Student: Which surface does this nanobody cover on its target, a GNAT family N-acetyltransferase from Eubacteriales? Here are the sequences.

Target: MEKYRKDALNMGIVIRRAEQEDQSELQRLLKYIAALHHAGRPDIFRSGSSKYDAAQLAEILQDERKPVFVAADETRHVFGYAFCIVRESGGDALLNSRRILYVDDLCVEEQSRGRGLGRALLEEVKKHALFLGAQSVELNVWNFNQSAVSFYEHLGFSVQKSILELPLNPSL

Starting nanobody: QVQLQESGGGLVQAGGSLRLSCAASGNISVNSDMGWYRQAPGKEREFVAAITGKGGTYYADSVKGRFTISRDNAKNTVYLQMNSLKPEDTAVYYCASYYLRYWGQGTQVTVSS

A model of the two together, with the target as the first chain:
């Protein structure tokens, strides 16, 4: 469970919790991933936007239930991140109680891919989930992003459920 | 050399209470993510309770409402207050830090019926 974290450290890259001083680097990567999503589904994702403004990001970085992890060097260059959400659900007549750690957004800088940083970030996410007594680490991945789909499959993720789409002609 | 030391275990009758302590030393600060885990004979180690650096708490469903995790930063110590103890709470209790990278040696809790 420590292999990729140690490999990153050997490259001068630390896997740690994000801090307020990481905001400008986080915004740079958030804009990058937003552009990727827009390119894949422009009917769903706006162009030229970022998921969070500065105040929203500052709130997230202070929120215990929204842990953010970064892969960063000593200059605070951020090579990748994972935005997570602790979720509690179930405990009703139909569903068992579950605690999960949901990965809302995971990004590795394009020029840094192939160095195991995505795996290192997920190692840290998994350790945090285990620390909290969560039953699973869960995420959604857009099907148009086949490299991300393959990445998660190789890490042992399996499909929990699918969202299926039947496109319609709205003018009729 | 010992970075986490549990104490406060023992034999107690069902319905009783115990308070476990985990004293941290060396470079470990309890003002970080700390947790309690337990292992009964022949079973895998399981989550009991966690406290985050900012004070958020999490509990296993089996102990919720009966156990309380807390810390005292001045004493560099984490506590587990265990009330309304049941025989199924019988286990070795472990304190852990730094995303389960540092573990204490454990303290035995035995709850007799």
């Amino acid at each position: 469970m420590e292999k990729y974290r140690k490999d990153a450290l050997n490259m001068g890259i630390v896997i740690r919790r994000a801090e307020q001083e990481d905001q400008s680097e986080l915004q740079r990567l958030l804009k990058y991933i937003a552009a990727l999503h827009h390119a894949g589904r422009p009917d769903i994702f706006r162009s030229g936007s970022s998921k969070y403004d500065a105040a929203q990001l500052a709130e997230i970085l202070q929120d215990e239930r929204k842990p953010v992890f970064v892969a960063a060097d000593e200059t605070r260059h951020v090579f990748g991140y994972a935005f997570c959400i602790v979720r509690e659900s179930g405990g009703d007549a139909l569903l068992n109680s579950r605690r999960i750690l949901y990965v809302d957004d995971l990004c590795v800088e394009e020029q840094s891919r192939g160095r195991g940083l995505g795996r290192a970030l997920l190692e840290e996410v998994k350790k945090h989930a285990l620390f909290l007594g969560a039953q699973s680490v869960e995420l959604n991945v857009w099907n148009f992003n086949q490299s991300a789909v393959s990445f998660y499959e190789h890490l042992g993720f399996s499909v929990q459920k699918s969202i299926l789409e039947l496109p319609l002609n709205p003018s009729l | 050399q010992v970075q986490l030391q549990e104490s406060g275990g023992g034999l107690v009758q069902a319905g009783g209470s115990l308070r476990l302590s985990c004293a941290a030393s060396g470079n470990i600060s309890v003002n970080s993510d700390m947790g309690w885990y337990r292992q009964a004979p022949g079973k895998e180690r399981e989550f009991v309770a966690a406290i985050t650096g900012k004070g958020g708490t999490y509990y296993a469903d089996s102990v919720k409402g009966r156990f309380t995790i807390s810390r005292d930063n001045a004493k560099n110590t984490v506590y587990l207050q265990m009330n309304s103890l049941k025989p199924e709470d019988t286990a070795v209790y472990y304190c852990a830090s730094y995303y389960l990278r540092y573990w204490g040696q454990g303290t035995q809790v035995t709850v007799s019926s």

Tutor: It covers a patch of helices, loops and strands, including the target's helical Phe131 and Leu132 and its loop residues Glu64 and Arg65. Numbering is sequential along each chain, not an antibody scheme. All structures and binding outcomes here are computed rather than measured.

Student: What is the predicted effect of G35F with R101L in the binder?

Tutor: Decline, a large one, with no reliable pose. Arg101 in CDR3 loses the charge behind its salt bridges to the target's Glu2 and Glu124, while Gly35 in CDR1 gains a ring that may crowd the target's Phe131. Either could be responsible.

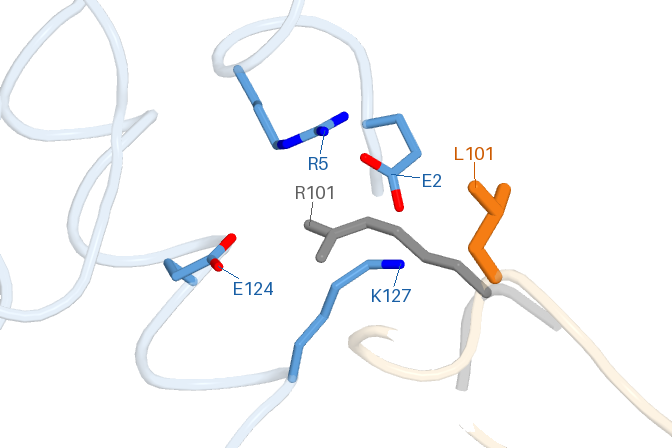
R101L laid onto the earlier pose near Glu2, Arg5, Glu124 and Lys127, with the old side chain gray, the new one orange and target residues blue. Each close-up shows one of several predicted models, with close polar atoms joined by dashes; the discussion ignores those that don't recur across predictions.

Student: Is D33G with R101K worth pursuing?

Tutor: No, predicted binding is far worse, with no dependable pose. Lysine keeps the charge but has less reach than arginine, and glycine removes a CDR1 side chain resting on the target's Phe131. Their effects can't be separated.

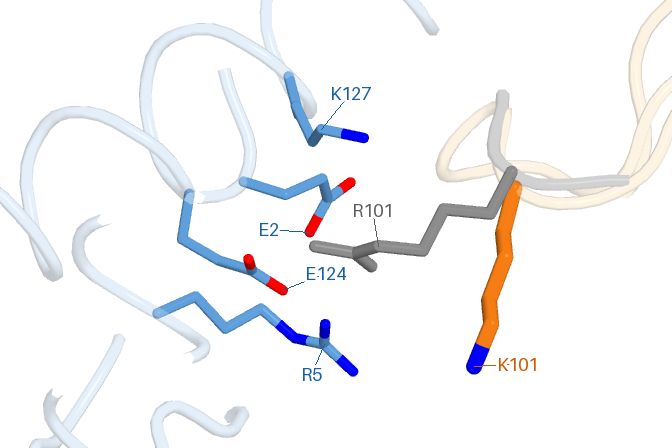
R101K on the earlier pose, near the target's Glu2, Arg5, Glu124 and Lys127.

Student: Do D33G, K54I, Y58R and L100I make the binder less effective?

Tutor: Yes, much less in the prediction, which finds no convincing pose. In CDR2, Lys54 hydrogen bonds to the target's Gln62 backbone, and Tyr58 lies against its Arg65, Arg99 and Leu132. Another arginine there might be repelled, though all four substitutions alter contacting residues.

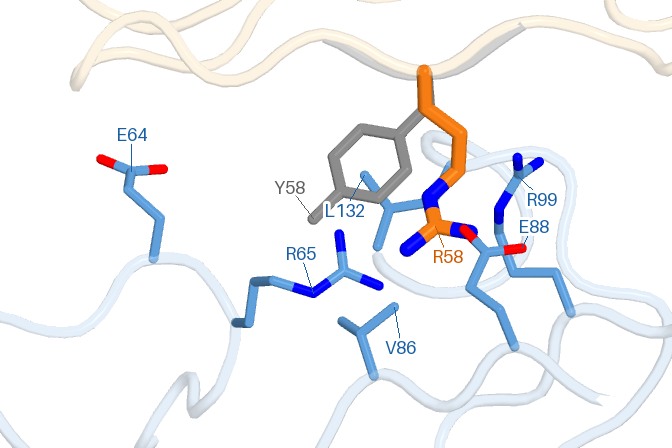
Y58R on the earlier pose, near the target's Arg65, Arg99 and Leu132.

Student: Do D33Y, I51N, Y58I and Y99E strengthen its hold?

Tutor: No, modelled binding is far weaker, and the pose is uncertain. The mutant gives up two contacting rings, including CDR3's Tyr99 against the target's Phe69, Glu124, Lys127 and His128. No single cause stands out, and the starting design remains the best design so far.

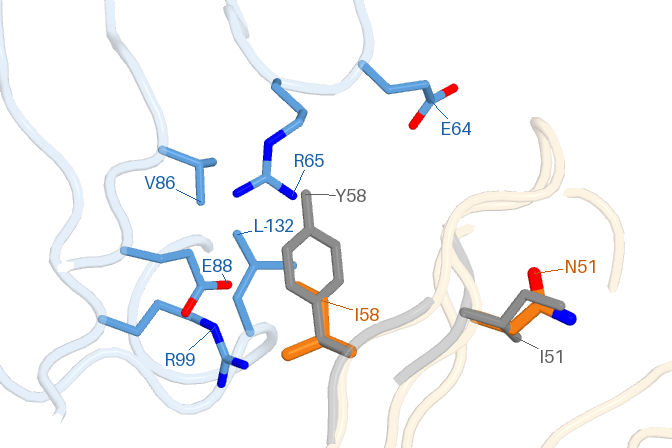
Y58I and I51N on the earlier pose, with the target's Glu64, Arg65, Arg99 and Leu132.

Student: What is the forecast for T52L, G53Q, K54R and Y98Q?

Tutor: Improvement. Leu52 trades threonine's hydrogen bond to the target's Glu64 for packing against it, and Gln53 adds a backbone hydrogen bond to that glutamate. Arg54 keeps lysine's Glu64 contacts but loses the Gln62 bond, while Gln98 shifts from grazing the target's Arg5 to grazing Phe131. A closer fit around Glu64 may help. All four carry forward.

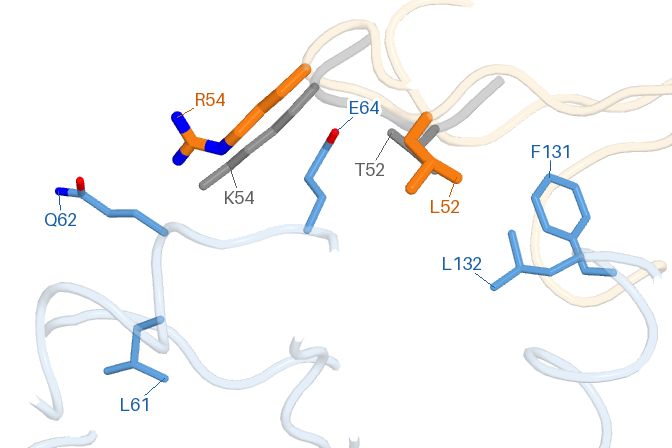
K54R and T52L with the target's Gln62, Glu64 and Leu132.

Student: Does A96W with S97W merit pursuing?

Tutor: No, it is predicted to bind worse than the best design so far. Both CDR3 positions originally just brush the target's Phe131. Trp96 now presses against it, but Trp97 finds no steady partner, and the binder's Tyr99 loses contact with Phe69, Glu124 and Lys127. The added bulk may displace the loop.

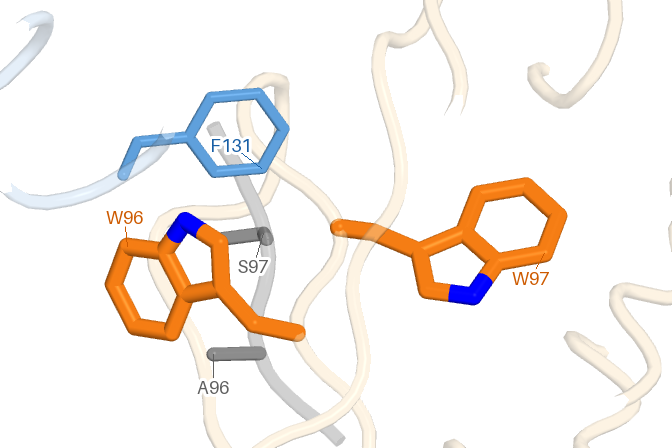
A96W and S97W beside the target's Phe131.

Student: Is the binder less effective with Y58F and Y99P?

Tutor: No, it is predicted to be more effective, and both carry forward. Phe58 gives up tyrosine's hydrogen bond to the target's Arg65 but still lies against Arg65, Val86, Arg99 and Leu132, so the hydroxyl seems dispensable. Pro99 makes none of Tyr99's contacts. Elsewhere, the binder's Leu52 reaches Leu132 and its Gly55 backbone bonds to Glu64, suggesting that CDR2 settles in better.

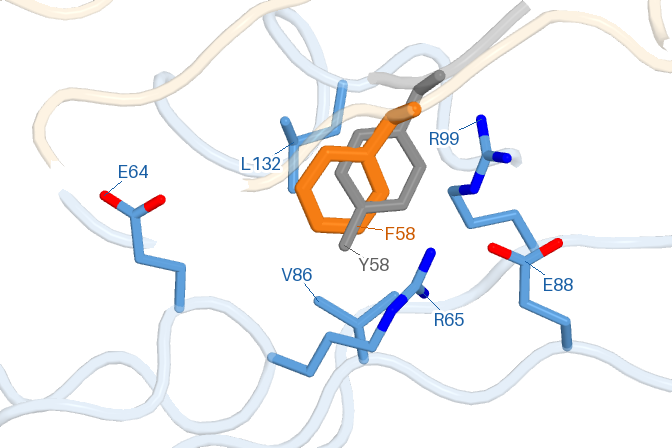
Y58F among the target's Arg65, Val86, Arg99 and Leu132.

Student: Does F58R with S97Y tighten the grip?

Tutor: No, expected binding falls sharply, and no trustworthy pose emerges. Again a positive charge replaces the ring between the target's Arg65 and Arg99, although the bulky tyrosine near its Phe131 could also hurt.

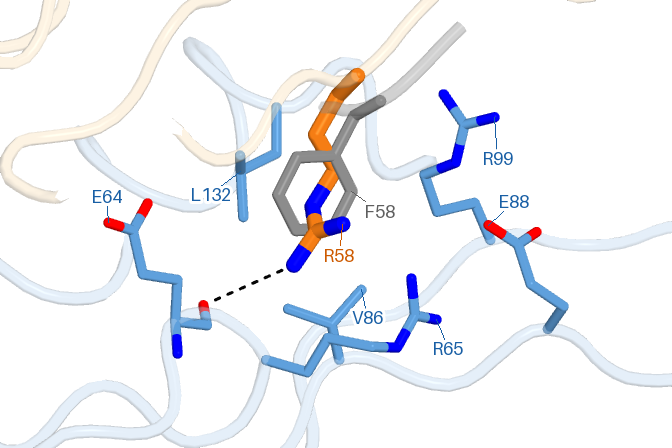
F58R near the target's Arg65, Val86, Arg99 and Leu132.

Student: How would you sum up the prediction for F58H with Y59E?

Tutor: Decline, and a steep one. His58 hydrogen bonds to the target's Arg65 and keeps Val86 and Leu132, but no longer lies against Arg99. Glu59 preserves tyrosine's backbone bond to Arg99. A more polar ring may suit this partly hydrophobic patch poorly, but the contacts hardly explain so large a drop.

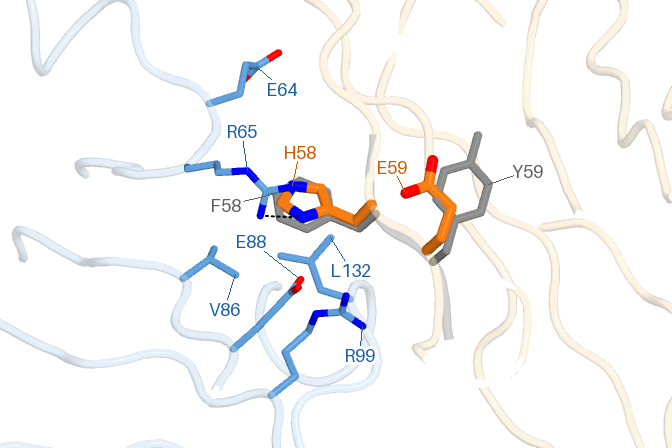
F58H and Y59E with the target's Arg65, Val86, Arg99 and Leu132.

Student: Are L52I, G55P, F58L and Y59V worth taking further together?

Tutor: No, they are predicted to bind far worse, without a credible pose. All four alter CDR2 contacts. Proline lacks a backbone NH and restricts the turn, so it might disrupt Gly55's bond to the target's Glu64.

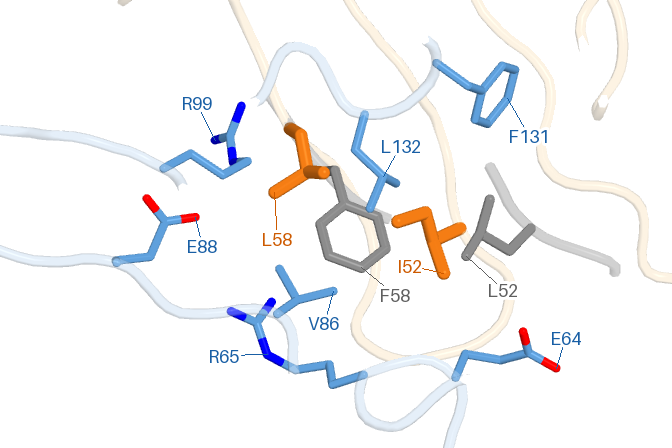
F58L and L52I with the target's Glu64, Arg65, Arg99 and Leu132.

Student: Does F58L with Y59I reduce effectiveness?

Tutor: No, it is about equally effective in the model, and isn't kept. Leu58 retains the target's Arg99 and Leu132 but loses Arg65 and Val86, and Ile59 keeps the backbone bond to Arg99. A regained salt bridge from the binder's Arg101 to Glu124 may compensate. So F58L alone probably doesn't explain the previous mutant.

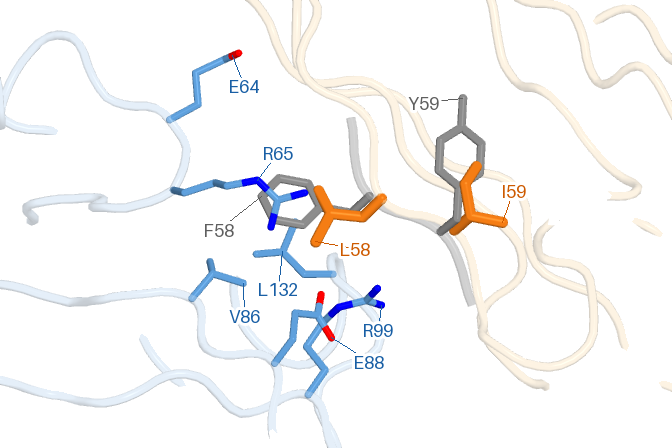
F58L and Y59I with the target's Arg65, Val86, Arg99 and Leu132.

Student: Does G35P with F58N strengthen binding?

Tutor: No, computed binding is far weaker, with no settled pose. Small, polar asparagine is unlikely to replace the ring's packing on the target's Val86 and Leu132, and proline may distort the backbone near its Phe131.

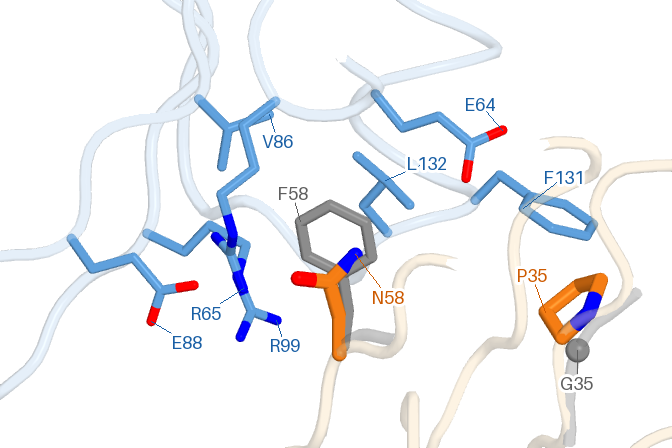
F58N and G35P on the earlier pose, with the target's Val86, Phe131 and Leu132.

Student: A verdict on the predicted effect of Q53G with G56T?

Tutor: Improvement, and both carry forward. Back as glycine, position 53 still bonds to the target's Glu64 through its backbone. Thr56 keeps glycine's backbone bond to Glu64, adds a side-chain hydrogen bond, and nestles against Glu64 and Arg65. A hydroxyl suits that carboxylate and plausibly helps, though the binder's Arg101 also regains its Glu124 salt bridge.

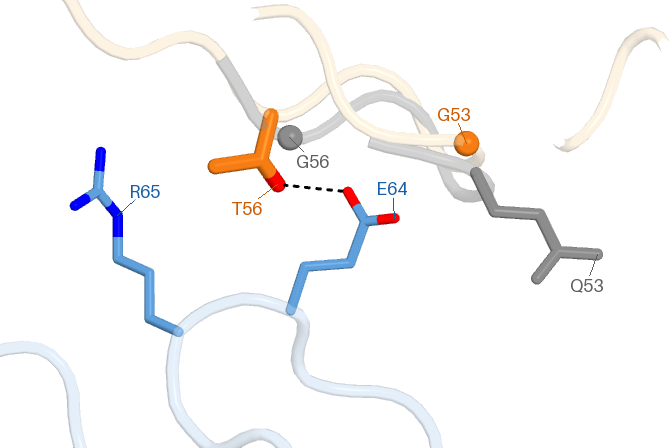
G56T and Q53G beside the target's Glu64 and Arg65.

Student: Is G35R with G55D worth following up?

Tutor: No, predicted binding is far worse, and the pose is unreliable. Arginine may not fit beside the target's Phe131, and aspartate brings negative charge to the turn holding its Glu64.

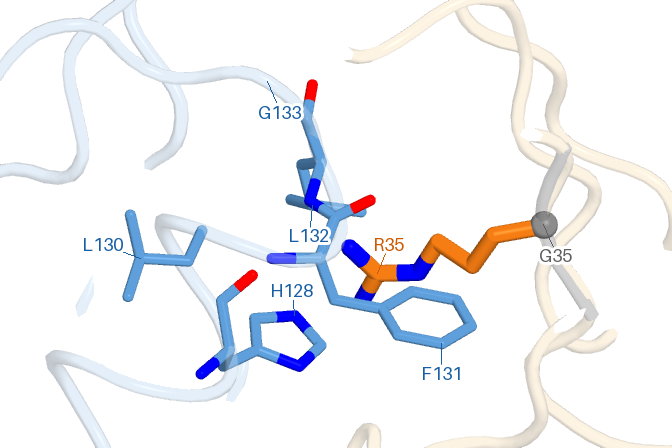
G35R on the earlier pose, near the target's His128, Phe131 and Leu132.

Student: Do M34F and S97I make it less effective?

Tutor: No, predicted binding is about equal, so neither is kept. These CDR1 and CDR3 positions only graze the target's Phe131 before and after, which may be why little changes.

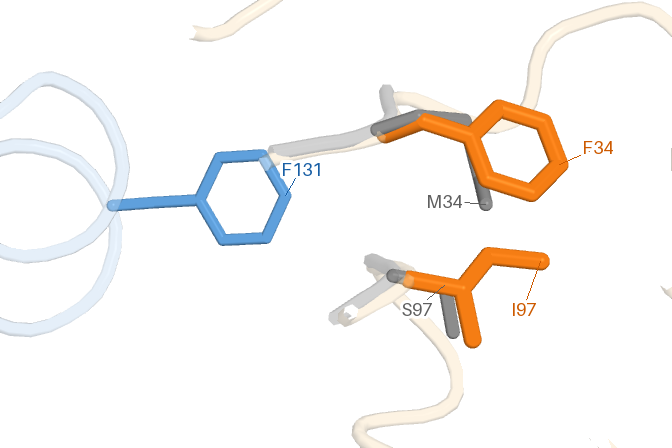
M34F and S97I near the target's Phe131.

Student: Which design comes out best overall?

Tutor: The one carrying T52L, K54R, G56T, Y58F, Y98Q and Y99P. It is predicted to bind far better than the start, with a confidently modelled interface.

Final nanobody: QVQLQESGGGLVQAGGSLRLSCAASGNISVNSDMGWYRQAPGKEREFVAAILGRGTTFYADSVKGRFTISRDNAKNTVYLQMNSLKPEDTAVYYCASQPLRYWGQGTQVTVSS

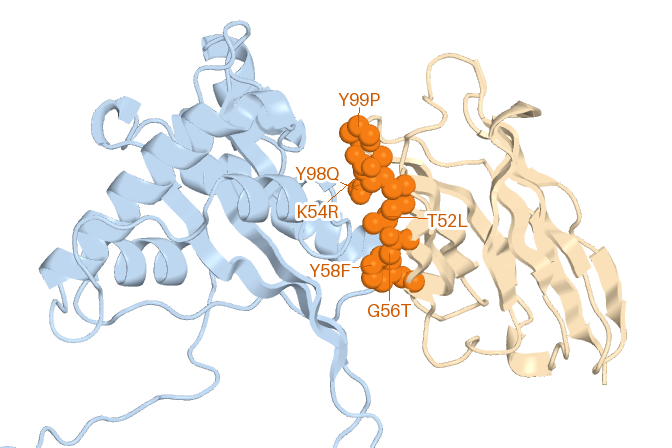
The final complex, with the target pale blue, the binder pale orange and side chains that differ from the start as orange spheres.

Student: What does this target want from a binder?

Tutor: The predictions favor a CDR2 that wraps the target's Glu64 in backbone hydrogen bonds from positions 53 to 56, with a threonine hydroxyl at 56 and leucine at 52 bridging to Leu132. They favor a hydrophobic side chain at binder position 58 against the target's Arg99 and Leu132: phenylalanine, or leucine in one pairing. Position 59 bonds through its backbone.

The binder's Asp33, Tyr37, Phe47, Ala50 and Gln98 surround the target's Phe131, while Gln98 also hydrogen bonds to His128 and Arg101 supplies a positive charge for Glu124.

The predictions disfavor replacing the binder's Gly35, Gly55 or Arg101, putting arginine, histidine or asparagine at 58, and crowding 96 and 97 with tryptophans. Every mutant combines substitutions, so these preferences are inferences from groups of changes.